# Designing a minibinder against prefoldin subunit 1

The binder covers a helical surface of prefoldin subunit 1, where leucine, phenylalanine, valine and isoleucine side chains form a hydrophobic strip bordered by charged and polar residues. All structures and binding outcomes here are computed predictions, with no measurements behind them.

Target sequence: MAAPVDLELKKAFTELQAKVIDTQQKVKLADIQIEQLNRTKKHAHLTDTEIMTLVDETNMYEGVGRMFILQSKEAIHSQLLEKQKIAEEKIKELEQKKSYLERSVKEAEDNIREMLMARRAQ

Starting minibinder, 87 residues: GEREELERRLEEIGERLFDSEEMNEAAKSGSAVIILRLKFFALMLLFIEIEEGPDSPDAEEKMEEARRMADELEREVEEAEEELANQ

Here is the predicted structure of the unmutated complex.
């Protein structure tokens, strides 16, 4: 036969255990996704640099031919910048999710500490 | 007595785990420190059971378990403190 305070404290601890496990899994997944997105950004940047270098090394004027090359370069550059921007936005969202999860665990820890302090003061 | 000494040990462990800025920063999710804090809470729950049932048939067994848990937790906290100091 347990006191009501003991039941409430045991419930809070069980909930904290579940929250920590769930949070650790979600944060680990988010870190993996962030790393993949950072590699995507780096690859897009290097590809853009390689394309700019190639055009400079083969720079020659052929009238319409040169104009198509410059237009394609500009289109590819724009696409690579957009790809990097989308990756940056997704990383920001994942970092915000991590921050929320960390605060949620801390709040649950603080609740248990307050319950323990109240019991010990008696 | 034995309960008073265990209580003192638990208070010290709690201060080391929760009143240190390095521990608070390390306790973010994915950290070994959060696991130590869970172990501390489990130990506190066991201690409360001992306080509430000092005459129960298993009180002595619970007290031995609590001392073992405190020994292990103190060692693990010291290891964590050393690891953080070397960063």
């Amino acid at each position: 036969m347990a006191a009501p305070v003991d039941l409430e404290l045991k419930k809070a601890f069980t909930e904290l255990q579940a929250k920590v496990i769930d949070t650790q899994q979600k944060v680990k997944l988010a870190d993996i996704q962030i790393e993949q997105l950072n590699r995507t950004k780096k690859h897009a940047h290097l590809t853009d640099t390689e394309i700019m270098t190639l055009v400079d090394e083969t720079n020659m004027y052929e009238g319409v031919g040169r104009m198509f090359i410059l237009q394609s370069k500009e289109a590819i550059h724009s696409q690579l910048l957009e790809k990097q921007k989308i990756a940056e936005e997704k990383i920001k969202e994942l970092e915000q999710k991590k921050s929320y999860l960390e605060r949620s665990v801390k709040e649950a820890e603080d609740n248990i500490r307050e319950m323990l302090m109240a019991r010990r003061a008696q | 007595g034995e309960r008073e000494e265990l209580e003192r040990r638990l208070e010290e462990i709690g201060e080391r785990l929760f009143d240190s800025e390095e521990m608070n920063e390390a306790a973010k999710s994915g950290s070994a420190v959060i696991i130590l804090r869970l172990k501390f809470f489990a130990l506190m729950l066991l201690f409360i059971e001992i306080e509430e049932g000092p005459d129960s048939p298993d009180a002595e067994e619970k007290m031995e378990e609590a001392r073992r848990m405190a020994d292990e937790l103190e060692r693990e906290v010291e290891e964590a403190e050393e690891e953080l100091a070397n960063q």

Each mutant is made from and compared with the parent, the best design so far. Edits always refer to the binder.

## Helices 1 and 3 at the charged border

R3L with E11D versus the parent: the predicted binding advantage goes to the mutant. Binder position 3 has no stable target contact either way. Asp11, unlike the longer glutamate, forms a salt bridge with target Arg120, which loses its contacts with binder Phe47 and Glu51. The new bridge may explain the gain, though neither edit is tested alone. Both carry forward.

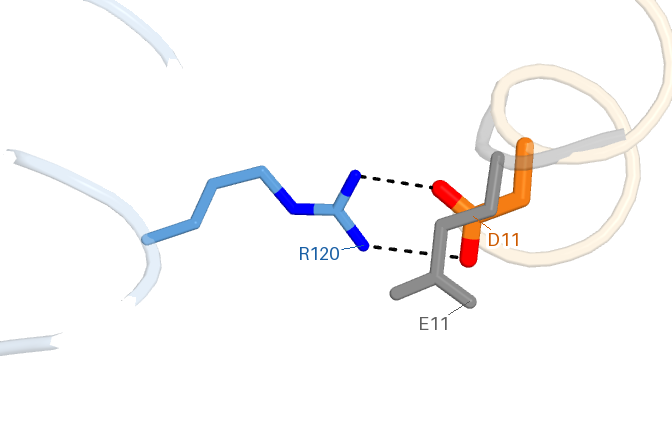
E11D beside target Arg120, with the old side chain gray, the new one orange and target residues blue. Dashes in these pictures mark polar contacts in a single prediction; a bond that most other predictions lack is treated as absent in the text.

If the binder undergoes F18P and E52L, the complex is predicted to form far less readily. In the parent, Phe18 rests against target Arg113, while Glu52 touches target Pro4 and pairs with Arg119. The mutant cannot be placed reliably. Proline may disrupt helix 1, and leucine cannot keep the salt bridge.

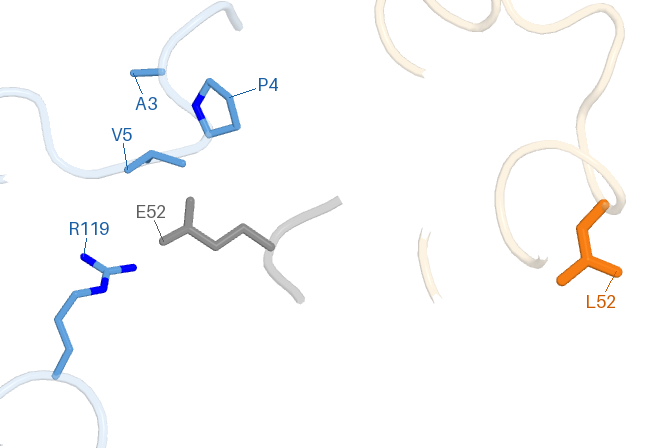
E52L overlaid on the parent's pose, near target Pro4 and Arg119.

Mutant F18Y with A42S gives a predicted affinity loss. Binder Tyr18 still meets target Arg113, and Ser42 still meets target Phe13, but each adds a hydroxyl that may be costly to bury. Binder Glu52 also ends up near the like-charged target Asp6, and binder Glu49 leaves target Val5.

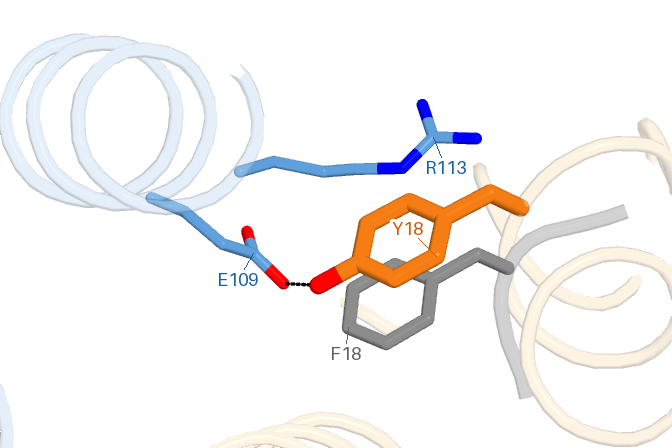
F18Y with target Glu109 and Arg113.

With I35Y and E52N, predicted binding improves. Binder Ile35 only grazes target Val20 and Gln24, whereas tyrosine packs against Val20. Asn52 trades glutamate's salt bridge for hydrogen bonds to target Asp6 and Arg119, and binder Glu51 now pairs with that arginine. A neutral amide plausibly suits a spot between opposite charges, but either edit could be responsible. Both carry forward.

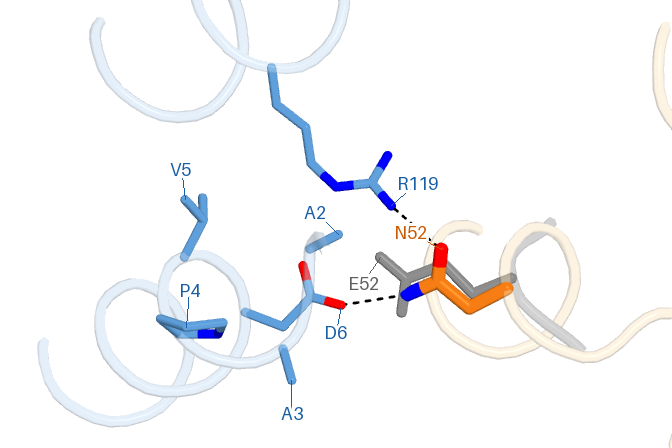
E52N among target Pro4, Asp6 and Arg119.

## The binder's loop and Phe18

The F18H and G30L mutant is set against the parent, and its predicted binding is far inferior. Binder Phe18 lies on target Arg113 beforehand, and Gly30 brushes target Gln24. No dependable complex emerges afterward. Histidine may pack less well, or the loop may need glycine's flexibility.

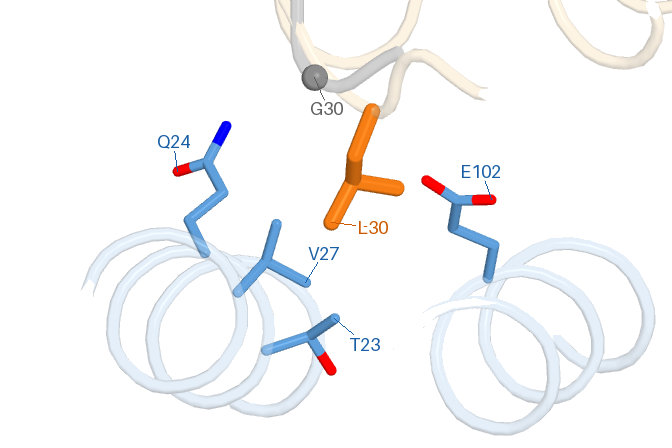
G30L near target Gln24, Val27 and Glu102.

The takeaway for S29A is that predicted binding deteriorates sharply. Binder Ser29 has no lasting target contact in this parent, and the mutant's placement is uncertain, so contacts do not explain the loss.

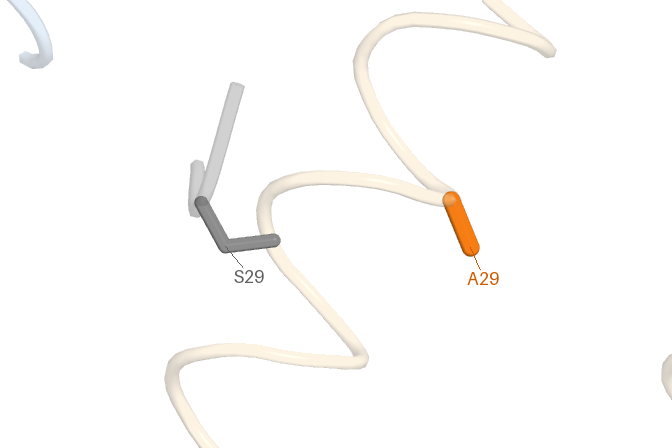
S29A overlaid on the parent's pose, with no target residue close enough to draw.

## Helix 3 on the hydrophobic strip

F41Y with E49P versus the parent: the parent has a large predicted advantage. Binder Phe41 nestles among target Phe13, Leu16, Ile112, Arg113 and Leu116, and binder Glu49 pairs with target Lys10. The mutant has no reliable bound structure. A hydroxyl may fit poorly in this mostly nonpolar pocket, while proline removes the charge and may bend helix 3.

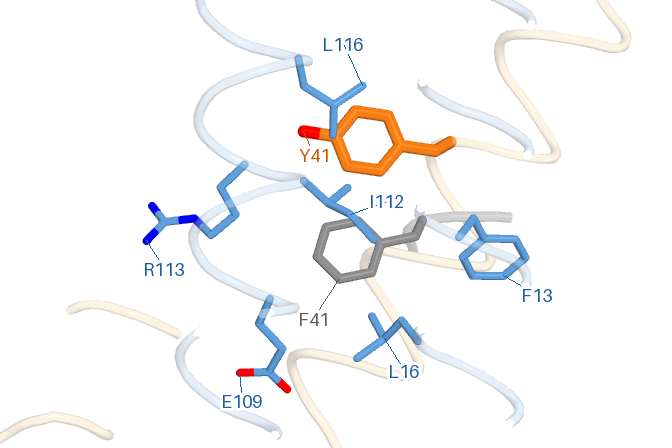
F41Y overlaid on the parent's pose, among target Phe13, Leu16, Ile112 and Leu116.

If the binder takes F18L and F41L, the complex is expected to form much less readily. The edits remove the ring against target Arg113 and the ring in the pocket, and no clear binding position remains. Hydrophobicity alone seems insufficient at one or both sites.

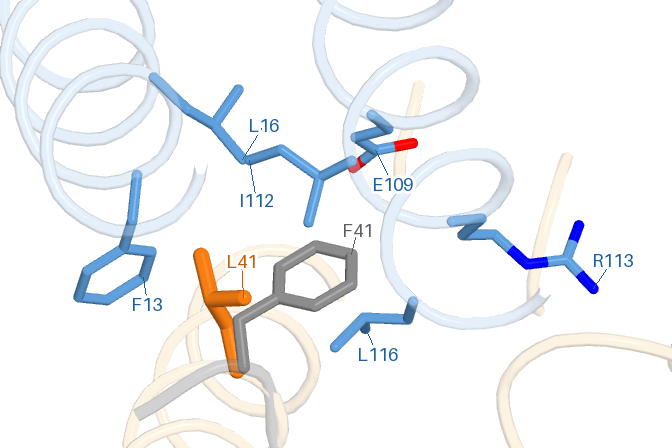
F41L overlaid on the parent's pose, among target Phe13, Ile112, Arg113 and Leu116.

Mutant I48F gives predicted affinity parity. Binder Ile48 packs against target Arg119, and phenylalanine also reaches target Leu9, Leu116 and Arg120. The broader contact brings no evident benefit, and Ile48 stays.

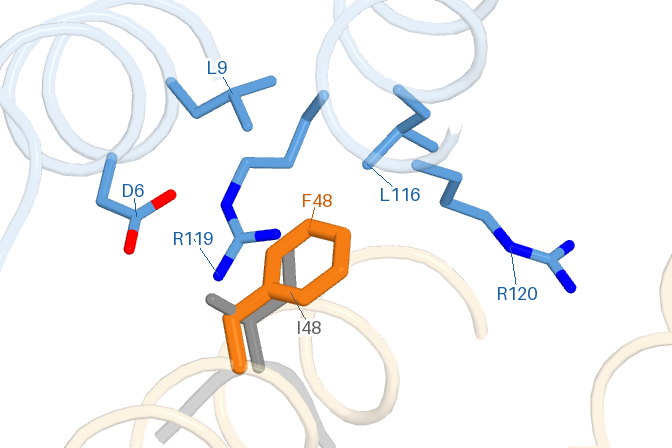
I48F with target Leu9, Leu116, Arg119 and Arg120.

With L45Y and E51N, modelled binding weakens. Binder Tyr45 keeps leucine's contacts with target Leu9 and Lys10 but loses Phe13, and Asn51 gives up the salt bridge to target Arg119. Binder Glu49 loses its bridge too, and Asn52 its hydrogen bonds. Added bulk, lost charge or both may unsettle this end of the helix.

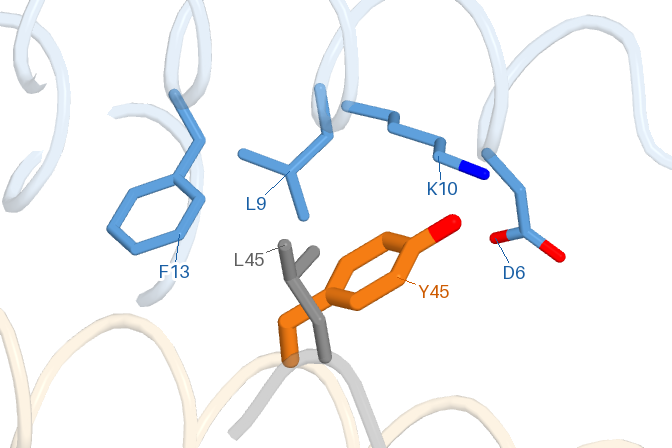
L45Y beside target Leu9, Lys10 and Phe13.

## Around target Gln24 and the arginine border

Set against the parent, I34P is superior in predicted binding. Binder residue 34 shifts from target Val20 to Gln24, and binder Ser31 gains a backbone hydrogen bond with that glutamine. Proline is often tolerated near the start of a helix, and here it may steady the junction of the loop and helix 3. The edit carries forward.

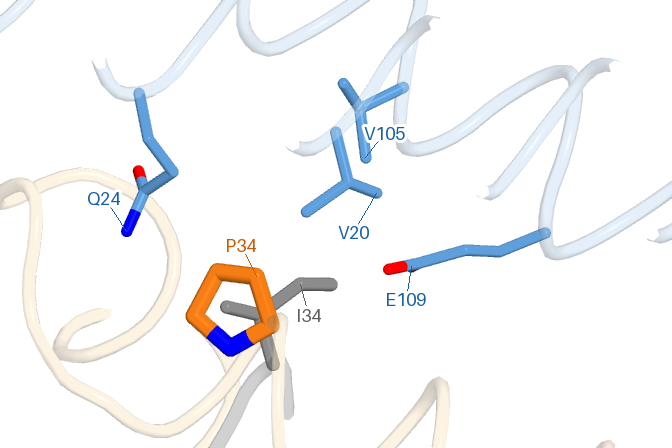
I34P near target Val20 and Gln24.

The takeaway for D19E with S29A is that predicted binding holds steady. Binder Glu19 loses aspartate's salt bridge to target Arg113. Binder Ser29 only skims target Asp31 and Glu102, whereas alanine settles against target Val27 and Glu102. Losses and gains may offset each other, and neither edit is kept.

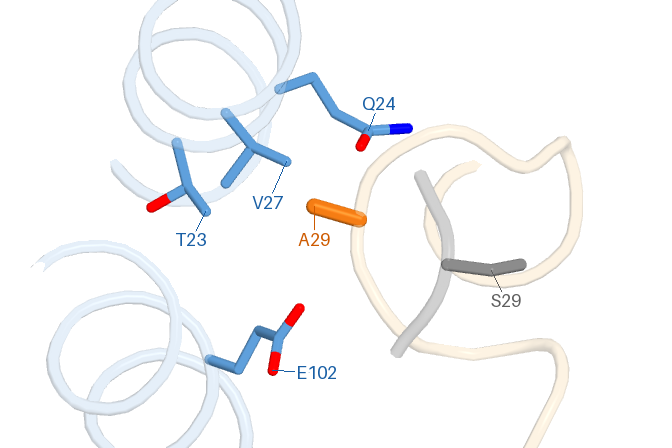
S29A near target Val27 and Glu102, with the parent overlaid on the new pose.

I48F versus the current parent: a predicted tie. Binder Ile48 now makes only glancing contact with target Leu9 and Leu116, while phenylalanine packs against both, plus Arg119 and Arg120. Filling this space again seems unimportant, and the edit is dropped.

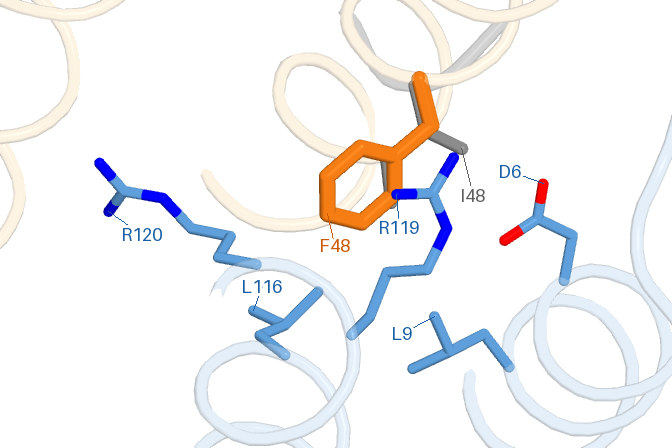
I48F among target Leu9, Leu116, Arg119 and Arg120.

If the binder undergoes D11Q and N52I, the complex is predicted to form far less readily. The parent's Asp11 pairs with target Arg120, while its Asn52 no longer holds a steady contact. The mutant finds no convincing placement. Losing the acid is a plausible cause, though a hydrophobic residue at 52 may also hurt.

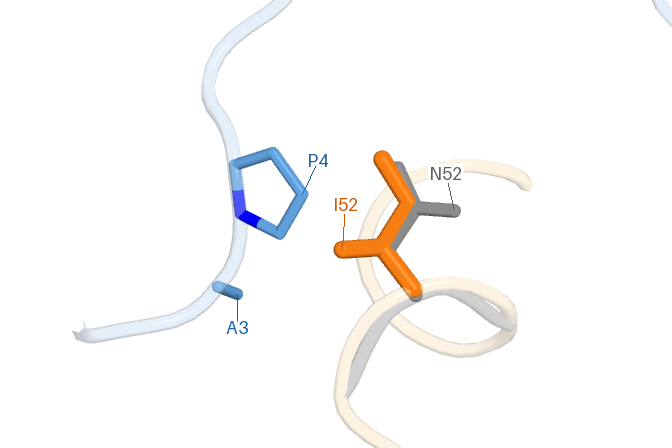
N52I overlaid on the parent's pose, near target Ala3 and Pro4.

Mutant S29A gives predicted affinity parity and is not kept. In place of serine's faint contacts, alanine touches target Val27 and makes a backbone hydrogen bond with Glu102, while binder Glu49 loses target Lys10. The same edit is very damaging before I34P, which suggests that the proline changes what the loop tolerates.

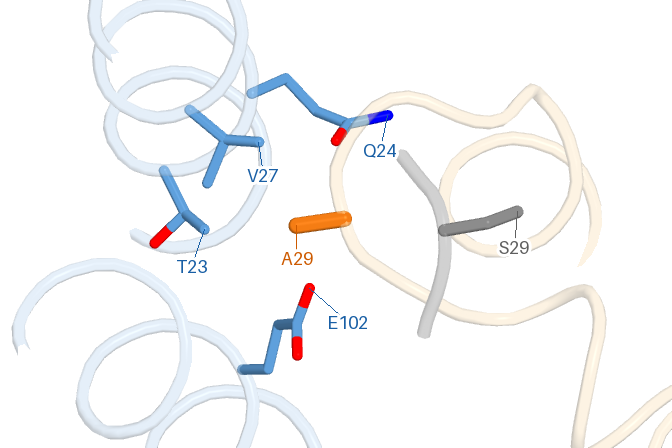
S29A beside target Gln24, Val27 and Glu102, with the parent overlaid on the new pose.

## Helix 3 from Tyr35 to Phe41

With Y35I, predicted binding holds steady. The restored isoleucine keeps tyrosine's contact with target Gln24 but loses Val20. The ring appears dispensable in this parent, although Tyr35 is retained.

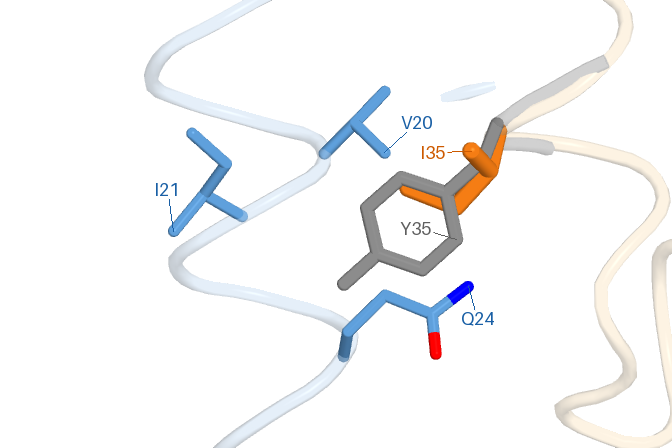
Y35I with target Val20, Ile21 and Gln24.

Set against the parent, Y35I with F40W is indistinguishable in predicted binding. Binder residue 35 again loses target Val20. Binder Phe40 has no regular partner on the target, whereas tryptophan reaches Leu116 without apparent benefit. Neither edit is kept.

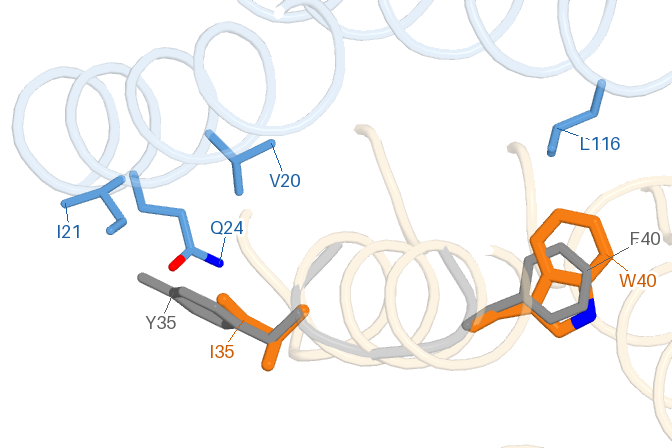
Y35I and F40W with target Val20, Gln24 and Leu116.

The takeaway for Y35I with F41L is that predicted binding deteriorates. Binder Ile35 touches target Gln24 as before. Leu41 keeps target Phe13, Ile112 and Leu116 but loses Leu16, Glu109 and Arg113. Since Y35I alone is neutral, the loss points to F41L, probably because leucine underfills the pocket.

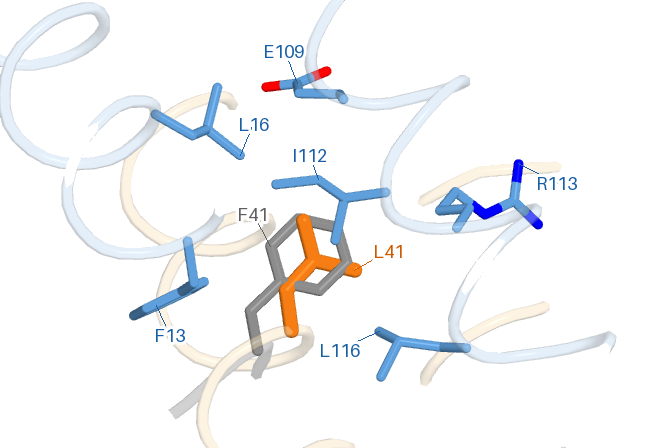
F41L among target Phe13, Leu16, Glu109, Ile112, Arg113 and Leu116.

R37Y versus the parent: the predicted advantage lies with the parent. Binder Arg37 forms a salt bridge with target Glu109, whereas tyrosine merely rests against it. Binder Asp19 also loses its bridge to target Arg113. Packing appears a poor substitute for charge pairing here.

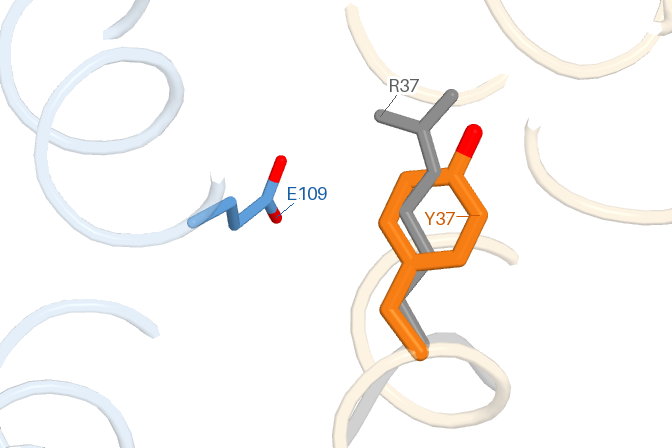
R37Y beside target Glu109.

## The whole interface

The best design carries R3L, E11D, I34P, I35Y and E52N. It is predicted to bind far better than the starting design, with a confidently modelled interface.

Final sequence: GELEELERRLDEIGERLFDSEEMNEAAKSGSAVPYLRLKFFALMLLFIEIENGPDSPDAEEKMEEARRMADELEREVEEAEEELANQ

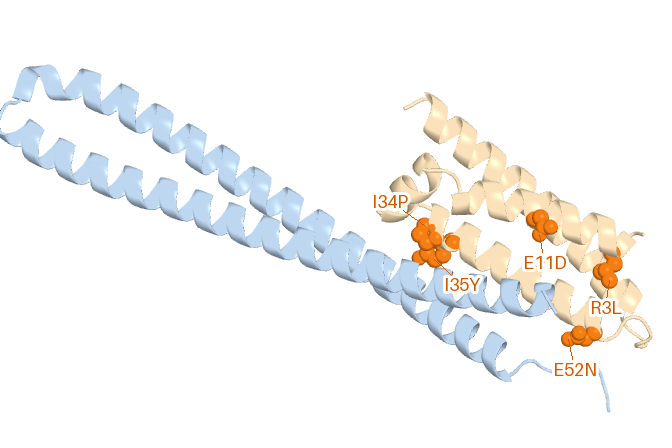
The final complex, with the target pale blue, the binder pale orange and side chains that differ from the start as orange spheres.

The predictions favor a nonpolar face on binder helix 3, with Leu38, Phe41, Ala42, Met44 and Leu45 covering the strip around target Phe13, Leu16 and Leu116. Phenylalanine fits position 41 better than leucine. Binder Phe18 is also worth keeping, since every mutant replacing it fares worse, although each includes another edit.

Around this core, the predictions favor complementary charges: binder Glu7 and Asp11 for target Arg120, Asp19 for target Arg113, Arg37 for target Glu109, and Glu49 for target Lys10. The bridges from 19 and 49 can each be lost in a tie when other contacts appear. Near target Gln24, proline is favored at binder position 34, with either tyrosine or isoleucine at 35.

Larger rings at binder positions 40 and 48 bring no predicted gain. On the less certain evidence of paired edits, the predictions disfavor proline at 18 or 49, hydroxyl-bearing side chains at 41, 42 or 45, and hydrophobic residues at 52.